# Reading side-chain swaps in a minibinder against a Crinkler protein

The target is a Crinkler effector N-terminal domain-containing protein from Hyaloperonospora arabidopsidis.

Target sequence: MVQVTLLCAIVGLPRCVSAVKIDTNEVVGILKKAIKEDNAVDVRCDARKLRLFLAKKDGVWLRDDGDLDKLIQTEGFLDGMEEMHASWRLGKPSLFDSGLFLEEDVVHVLVVLPRTMASPLGESITVGGVTIPV

Starting 85-residue minibinder: SPPVWVNFYFEEDEPTKLRTIVVDENGEIRVDEYDVLVDPKRPGGSSYGLVRLAIDAKKLTPGKHWLVVINYKAKYYLIRDFVVN

Predicted structure:
Amino acid sequence: MVQVTLLCAIVGLPRCVSAVKIDTNEVVGILKKAIKEDNAVDVRCDARKLRLFLAKKDGVWLRDDGDLDKLIQTEGFLDGMEEMHASWRLGKPSLFDSGLFLEEDVVHVLVVLPRTMASPLGESITVGGVTIPV
Amino acid sequence: SPPVWVNFYFEEDEPTKLRTIVVDENGEIRVDEYDVLVDPKRPGGSSYGLVRLAIDAKKLTPGKHWLVVINYKAKYYLIRDFVVN
């Protein structure tokens, strides 16, 4: 039983990197639930709808530095990156090298939200102190 | 001047006509356009469900703004804040 801390960055939400403590015997589906719990304000969908990717591009792990948010929002950035499937155990040898958790500022997981972050349409919308009739 | 690009999550898999509204930090409506066609497979791609909208910078002032996107057909809206420098 090995507990690790995974740095998870949500694509499309600037500066939204959270640290999730989890046992490597747990499956990726449990990681999705943990990510939602840590980010409940921003993640309003069913946790199962989250898509998780190893934060490794061309063999190089991403870093939580000043350019991270801009880099991961680049069109096509996720092309060729490995998606983590919900049934995989986090201890699966192909996911994380053991030495990785000793490195500073490594981002382990990219989180892609489903397209459904919208609100039901009513008679009006209030924004910025202004009421917009629908 | 170059447009101001604003990203938002787009639920539709097909081209959709939207109403787009921009409100500035003083409560002024700077943009209110109907029938704005957004194609999830055109500008900016949609690898993550994100699309981007080009907003005429001449209609904006420096400061915080809110983009309101209304999809009348699917009966939802969303709001994205952004900053104009």
């Amino acid at each position: 039983m090995v507990q690790v801390t995974l740095l998870c960055a949500i694509v499309g939400l600037p500066r939204c990197v959270s640290a999730v403590k989890i046992d490597t015997n747990e499956v990726v589906g449990i990681l999705k639930k943990a990510i939602k719990e840590d980010n409940a304000v921003d993640v309003r969908c069913d946790a199962r709808k989250l898509r998780l990717f190893l934060a490794k591009k061309d063999g190089v792990w991403l870093r939580d530095d000043g350019d991270l948010d801009k880099l991961i929002q680049t069109e096509g950035f996720l092309d060729g990156m490995e998606e983590m499937h919900a049934s995989w155990r986090l201890g699966k040898p192909s996911l994380f090298d053991s030495g990785l958790f000793l490195e500073e500022d490594v981002v382990h997981v990219l989180v892609v939200l489903p397209r459904t972050m919208a609100s039901p349409l009513g008679e009006s919308i209030t924004v910025g102190g202004v009421t917009i009739p629908v | 001047s170059p447009p101001v690009w604003v990203n938002f999550y787009f639920e539709e898999d097909e081209p959709t006509k939207l109403r787009t509204i921009v409100v500035d930090e003083n409560g002024e409506i700077r943009v209110d356009e109907y029938d704005v066609l957004v194609d999830p497979k055109r500008p900016g791609g949609s690898s993550y469900g994100l699309v981007r909208l080009a907003i005429d910078a001449k209609k904006l002032t420096p400061g915080k703004h809110w983009l309101v996107v209304i999809n009348y057909k699917a009966k939802y809206y969303l709001i994205r804040d952004f900053v104009v420098n």

The site includes the target's Val11–Pro14 loop, residues around Asp42 and Gln73, and a long stretch from Val112 to Val134. All structures and binding effects here are computed, and none is measured.

Every swap is in the binder. Each variant is made from, and compared with, the working design, the best so far.

## Tyrosine 48 to methionine, leucine 50 to asparagine, valine 68 to phenylalanine

How do these loop and strand swaps fare together?

Result: Predicted affinity falls sharply, and no reliable pose emerges. Tyr48 had packed against target Val11, Gln73 and Leu78, and Val68 against target Ile125 and Val127, while Leu50 grazed target Gly12. Disturbed hydrophobic packing is plausible, but no single swap can be blamed.

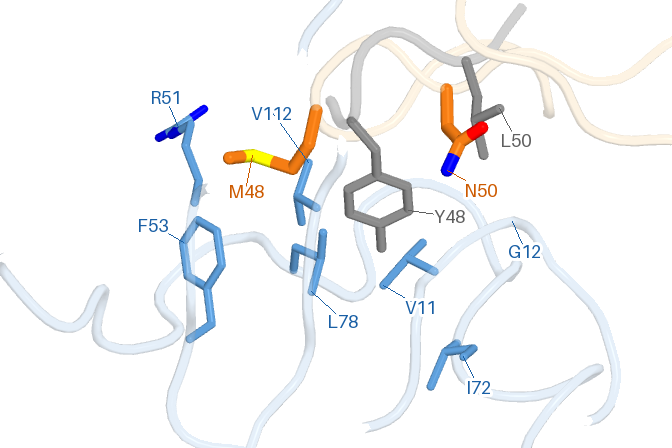
Tyrosine 48 to methionine and leucine 50 to asparagine near target Val11, Gly12 and Leu78, with old side chains gray, new ones orange and target residues blue. Here and below, any dashes link polar atoms that lie close in one sampled model; the text counts only contacts that most of the models share.

## Tyrosine 9 to phenylalanine, arginine 19 to tryptophan, glycine 49 to proline

What follows from three less polar residues?

Result: The calculation disfavors them and cannot place the binder confidently. Tyr9 lay against target Leu113 and Arg115, Arg19 hydrogen-bonded to the backbone of target Pro133, and Gly49 had no steady contact. Lost polar groups may matter.

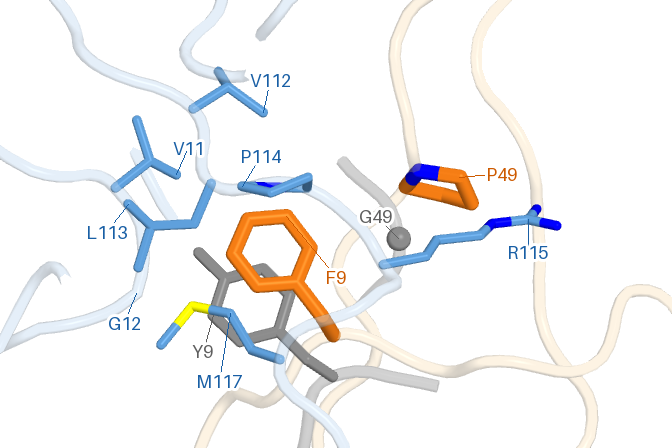
Tyrosine 9 to phenylalanine and glycine 49 to proline near target Leu113 and Arg115.

## Tyrosine 77 to isoleucine, isoleucine 79 to valine

Can strand 7 take smaller side chains?

Result: The variant ranks lower, with an uncertain pose. Tyr77 covered target Ser119 through Leu121 and Ile125, and Ile79 met target Val127. Smaller residues may leave this surface underpacked.

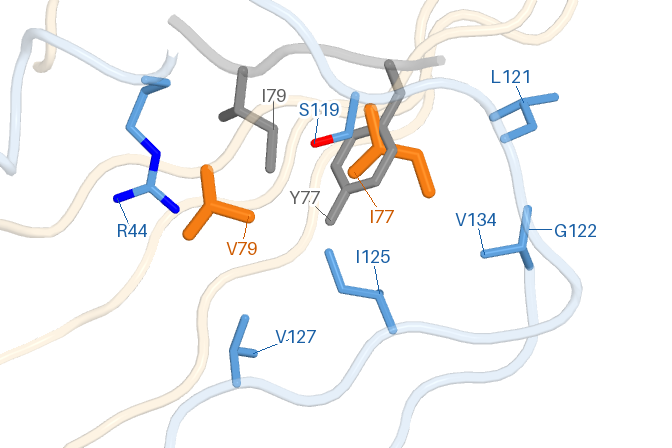
Tyrosine 77 to isoleucine and isoleucine 79 to valine near target Leu121, Ile125 and Val127.

## Valine 23 to serine

What does a hydroxyl do here on strand 2?

Result: It is predicted to be deleterious, leaving no dependable pose. Val23 rested on target Val130, a nonpolar partner that small, polar serine probably suits less well.

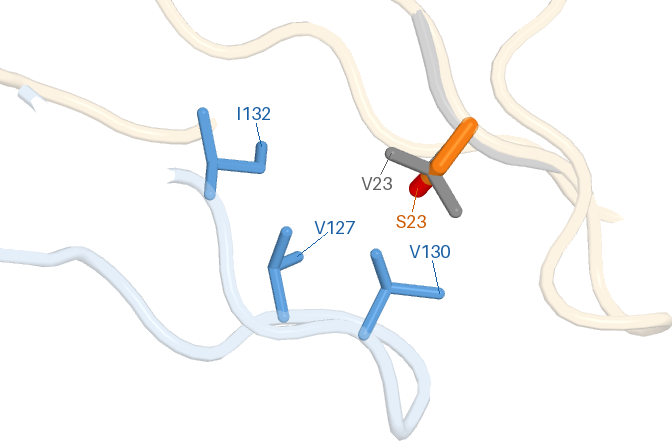
Valine 23 to serine near target Val130, with the variant laid onto the earlier pose.

## Tyrosine 48 to leucine, valine 68 to isoleucine, isoleucine 70 to leucine

Are these hydrophobic residues interchangeable?

Result: Predicted affinity falls, and the placement becomes uncertain. Leucine lacks the hydroxyl with which Tyr48 reached the backbone of target Ile72. Val68 and Ile70, on strand 6, both touched target Ile125. Shape may matter as well as hydrophobicity.

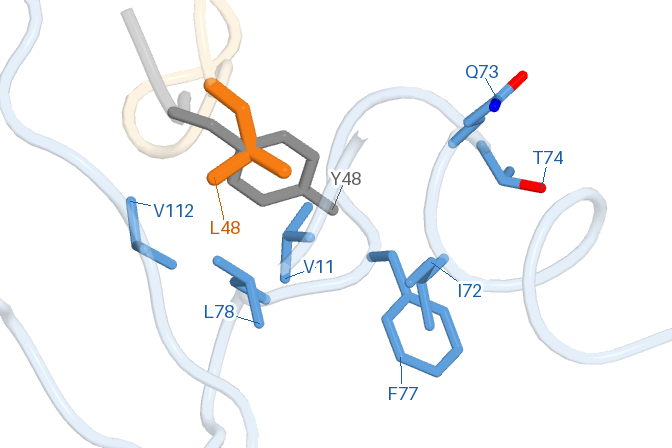
Tyrosine 48 to leucine near target Val11, Ile72 and Leu78.

## Tyrosine 9 to lysine, valine 23 to tyrosine, glycine 44 to lysine

How do two lysines and a relocated ring compare?

Result: They rank far lower, without a trustworthy pose. Lys9 might repel target Arg115, and Tyr23 might crowd target Val130. Loop residue Gly44 had no steady contact to lose.

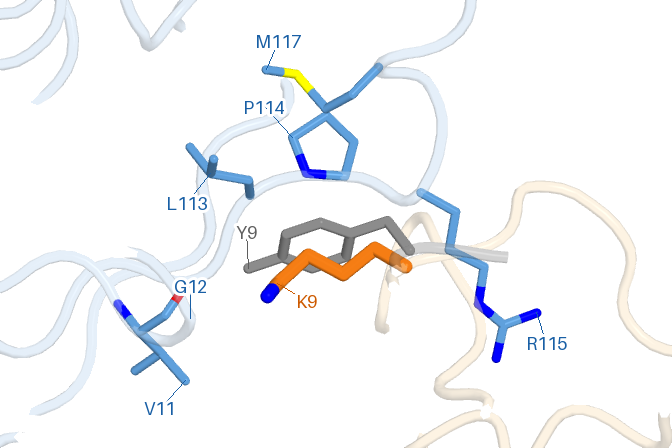
Tyrosine 9 to lysine near target Leu113 and Arg115, with the variant laid onto the earlier pose.

## Tryptophan 5 to tyrosine

What does a smaller aromatic do on strand 1?

Result: Predicted affinity rises, and this becomes the working design. Trp5 had no steady contact, whereas Tyr5 hydrogen-bonds through its backbone to target Arg44. Binder Glu11 gains a salt bridge to target Arg115, and binder Arg80 a hydrogen bond to the backbone of target Pro114. The smaller ring may let the binder settle better.

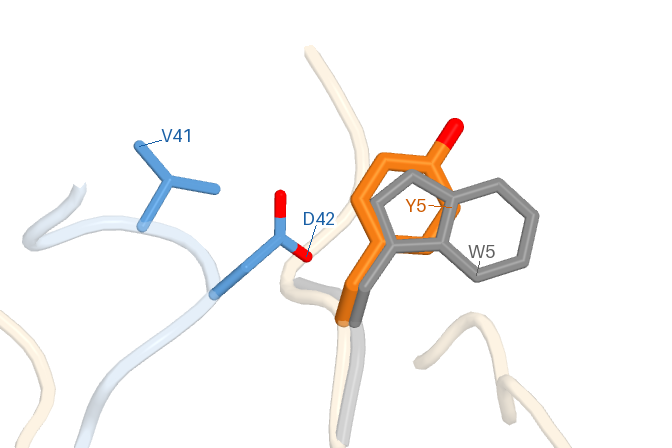
Tryptophan 5 to tyrosine near target Val41 and Asp42, with the old binder laid onto the new pose.

## Tyrosine 9 to proline

How does strand 1 respond to proline?

Result: The swap is disfavored by the calculation. Tyr9 hydrogen-bonded to the backbone of target Leu113 and packed along Leu113 to Arg115; proline only grazes Arg115. The pose shifts, and binder Tyr5, Asn7 and Glu11 lose polar links, suggesting that tyrosine helps position the strand.

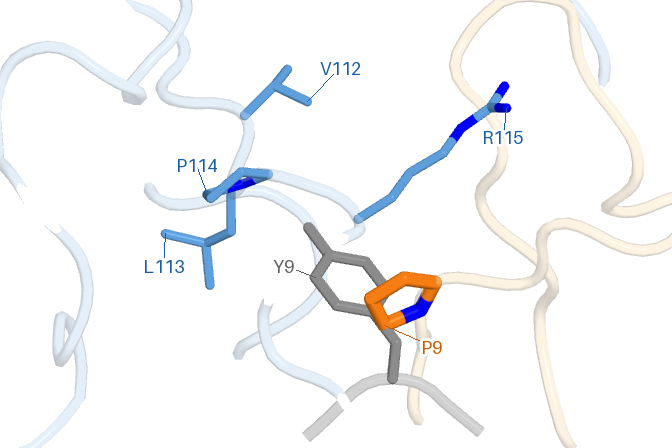
Tyrosine 9 to proline near target Leu113, Pro114 and Arg115.

## Isoleucine 21 to valine

Does one carbon matter here on strand 2?

Result: The swap is predicted to be neutral and is not kept. Both residues pack against target Ile132, so the extra carbon seems dispensable.

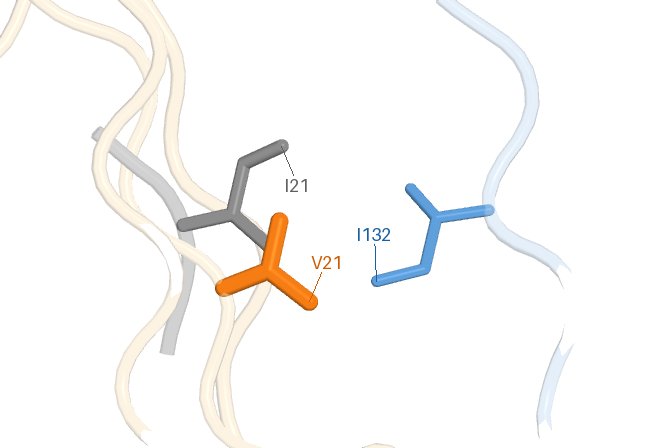
Isoleucine 21 to valine beside target Ile132.

## Arginine 42 to tyrosine, tyrosine 76 to histidine

What comes of changing a loop and strand 7 together?

Result: Predicted affinity is about unchanged, and the working design stays. Binder position 42 makes no steady contact either way, and His76 preserves the packing on target Ala118. Binder Arg80 loses its bond to target Pro114 without evident cost.

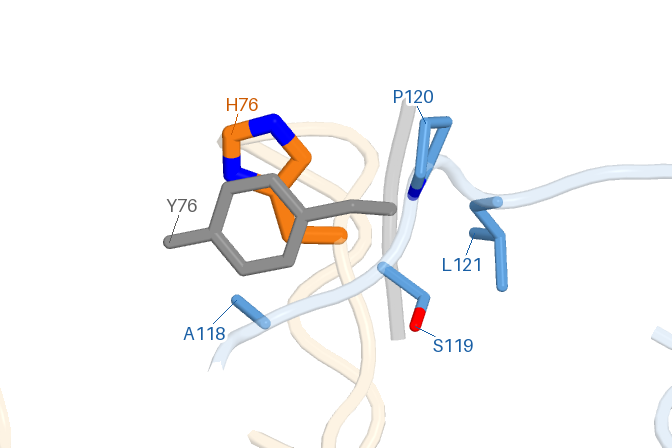
Tyrosine 76 to histidine beside target Ala118.

## Arginine 19 to isoleucine

Does a branched hydrocarbon suit this strand 2 position?

Result: The calculation strongly disfavors it and finds no convincing pose. Isoleucine's side chain cannot replace arginine's hydrogen bond to the backbone of target Pro133, a likely reason.

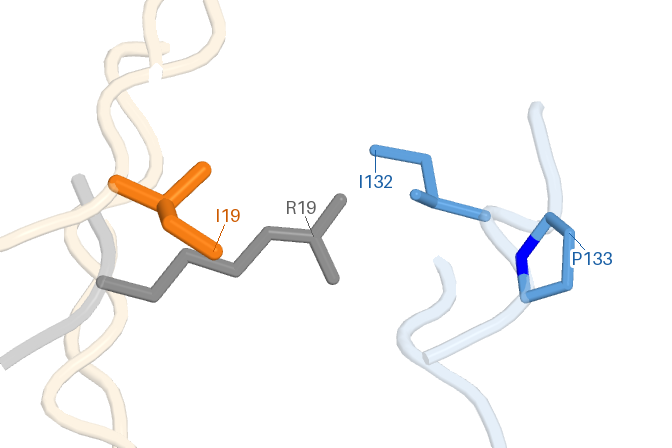
Arginine 19 to isoleucine near target Ile132 and Pro133.

## Arginine 19 to glutamate, arginine 52 to leucine

What happens without these two positive charges?

Result: Predicted affinity drops steeply, with the pose unresolved. Glutamate is ill suited to bonding with the carbonyl of target Pro133, and leucine cannot keep the salt bridge from Arg52, on strand 5, to target Asp42. Either could contribute.

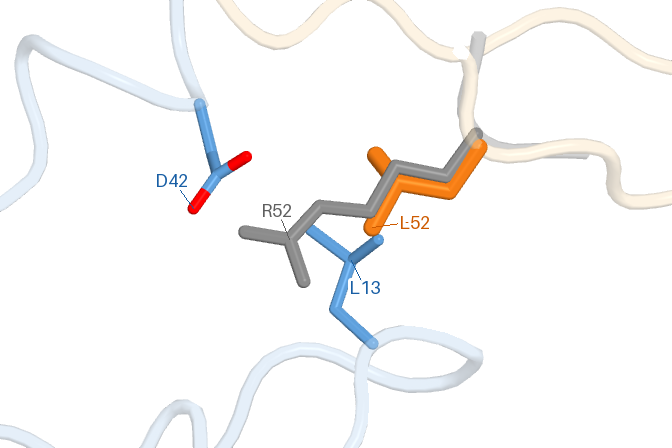
Arginine 52 to leucine near target Leu13 and Asp42, with the variant laid onto the earlier pose.

## Arginine 42 to tyrosine, arginine 80 to glutamine

How does the loop swap fare with a different partner?

Result: This variant ranks far higher and becomes the working design. Tyr42 still lacks steady contact. Gln80 gives up the bond to target Pro114 and brushes target Thr116, while binder Tyr48 gains packing on target Gln73. These contacts hardly explain the gain. Less positive charge near target Arg115 may help, but neither swap is tested alone.

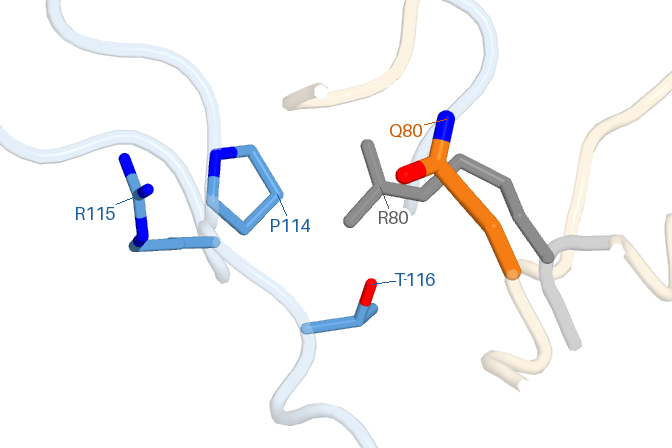
Arginine 80 to glutamine near target Pro114, Arg115 and Thr116.

## Arginine 52 to asparagine, tyrosine 77 to histidine

Can shorter polar residues serve on these strands?

Result: They are predicted to be strongly deleterious. Asn52 loses the salt bridge to target Asp42. His77 keeps the backbone pairing with target Ser119 but loses packing on Pro120. New contacts from binder Val23 and Ile79 apparently do not compensate.

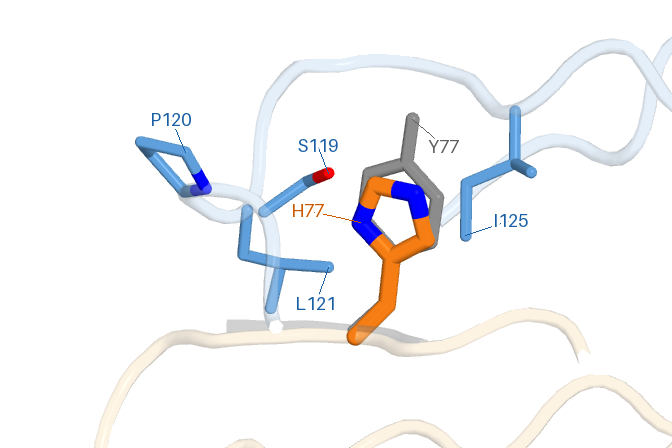
Tyrosine 77 to histidine near target Ser119, Pro120 and Leu121.

## Asparagine 7 to leucine, tyrosine 9 to serine

What is the effect of this strand 1 pair?

Result: A large fall in predicted affinity follows. Leu7 touches target Leu13 and Asp42 but loses asparagine's hydrogen bond to the Asp42 backbone. Ser9 retains only target Arg115, losing Leu113 and Pro114. Both changes plausibly loosen the strand.

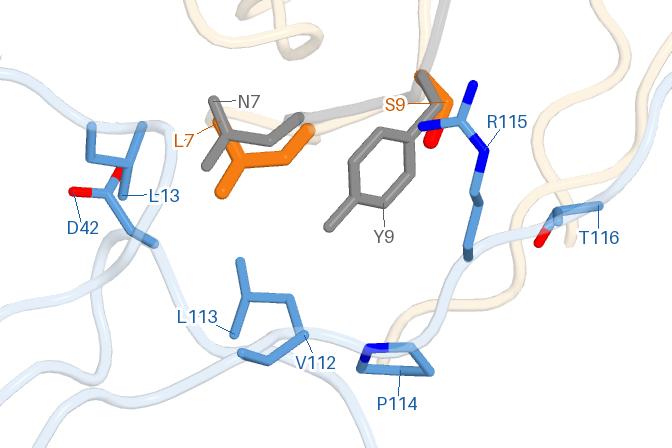
Asparagine 7 to leucine and tyrosine 9 to serine near target Asp42, Leu113 and Arg115.

## Phenylalanine 10 to methionine, glycine 45 to lysine, glycine 49 to proline

How do three loop swaps fare?

Result: They are favored by the calculation and join the working design. None of the old residues had steady contact, and only Pro49 now grazes the target, at Arg115. Binder Tyr5, Lys41 and Tyr42 gain packing on target Val41, Pro14 and Gln73, respectively. Replacing glycines may steady the loop, though the credit cannot be divided.

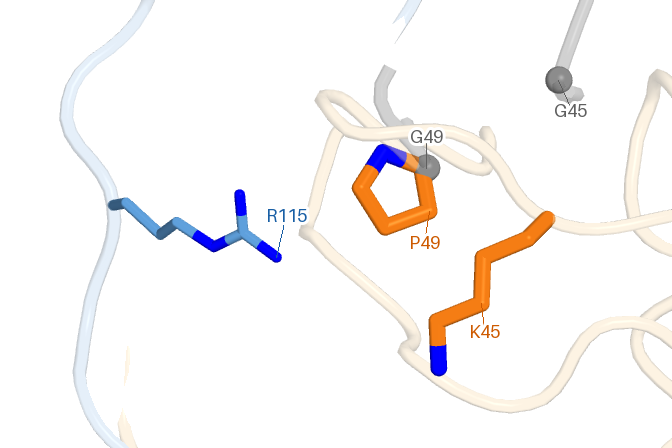
Glycine 45 to lysine and glycine 49 to proline near target Arg115, with the old binder laid onto the new pose.

## Leucine 50 to tyrosine

What does an aromatic ring do on strand 5?

Result: The variant ranks much lower. Leu50 nestled against target Gly12, Leu13 and Leu113. Tyr50 keeps only Leu113 and hydrogen-bonds to its backbone, while binder Tyr9 loses both its bond and its packing there. Binder Ser46 loses a hydrogen bond and Gln80 gains one. The ring seems to compete with Tyr9.

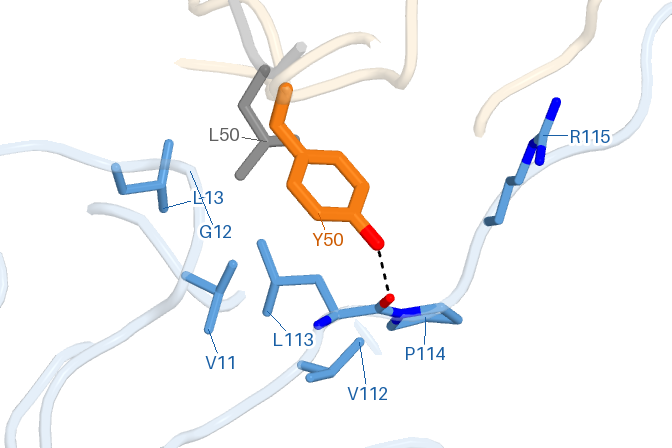
Leucine 50 to tyrosine near target Gly12, Leu13 and Leu113.

## What this target wants from a binder

The best design carries Tyr5, Met10, Tyr42, Lys45, Pro49 and Gln80. It ranks far above the start, with a confidently predicted interface.

Final sequence: SPPVYVNFYMEEDEPTKLRTIVVDENGEIRVDEYDVLVDPKYPGKSSYPLVRLAIDAKKLTPGKHWLVVINYKAKYYLIQDFVVN

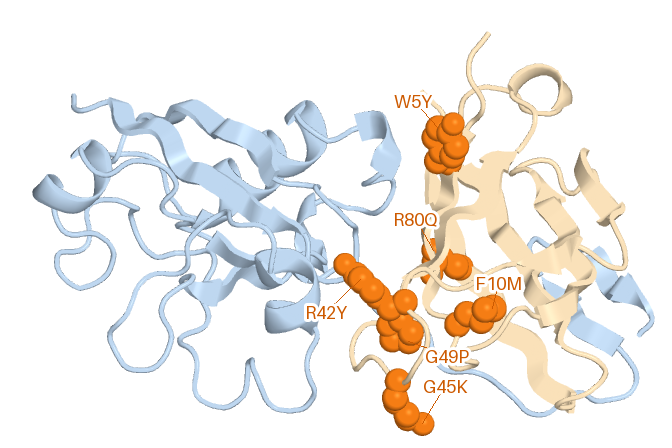
The final complex, with the target pale blue, the binder pale orange and side chains that differ from the start as orange spheres.

The predictions favor keeping binder Tyr9 against target Leu113 and Arg115, Arg19 reaching the target Pro133 backbone, Val23 on target Val130, and compact, nonpolar Leu50 beside target Leu13. They also prefer tyrosine to tryptophan at binder position 5.

Evidence from combined swaps supports binder Asn7 and Arg52 as polar partners for target Asp42, aromatic Tyr48 and Tyr77, and branched Val68, Ile70 and Ile79 against the target's nonpolar Leu121, Ile125 and Val127. Binder position 21 accepts valine, and position 76 appears to accept histidine.

The calculations argue against proline at binder position 9, isoleucine at 19, serine at 23 and tyrosine at 50. The predicted gains come from positions that had little or dispensable target contact, with the established packing left in place.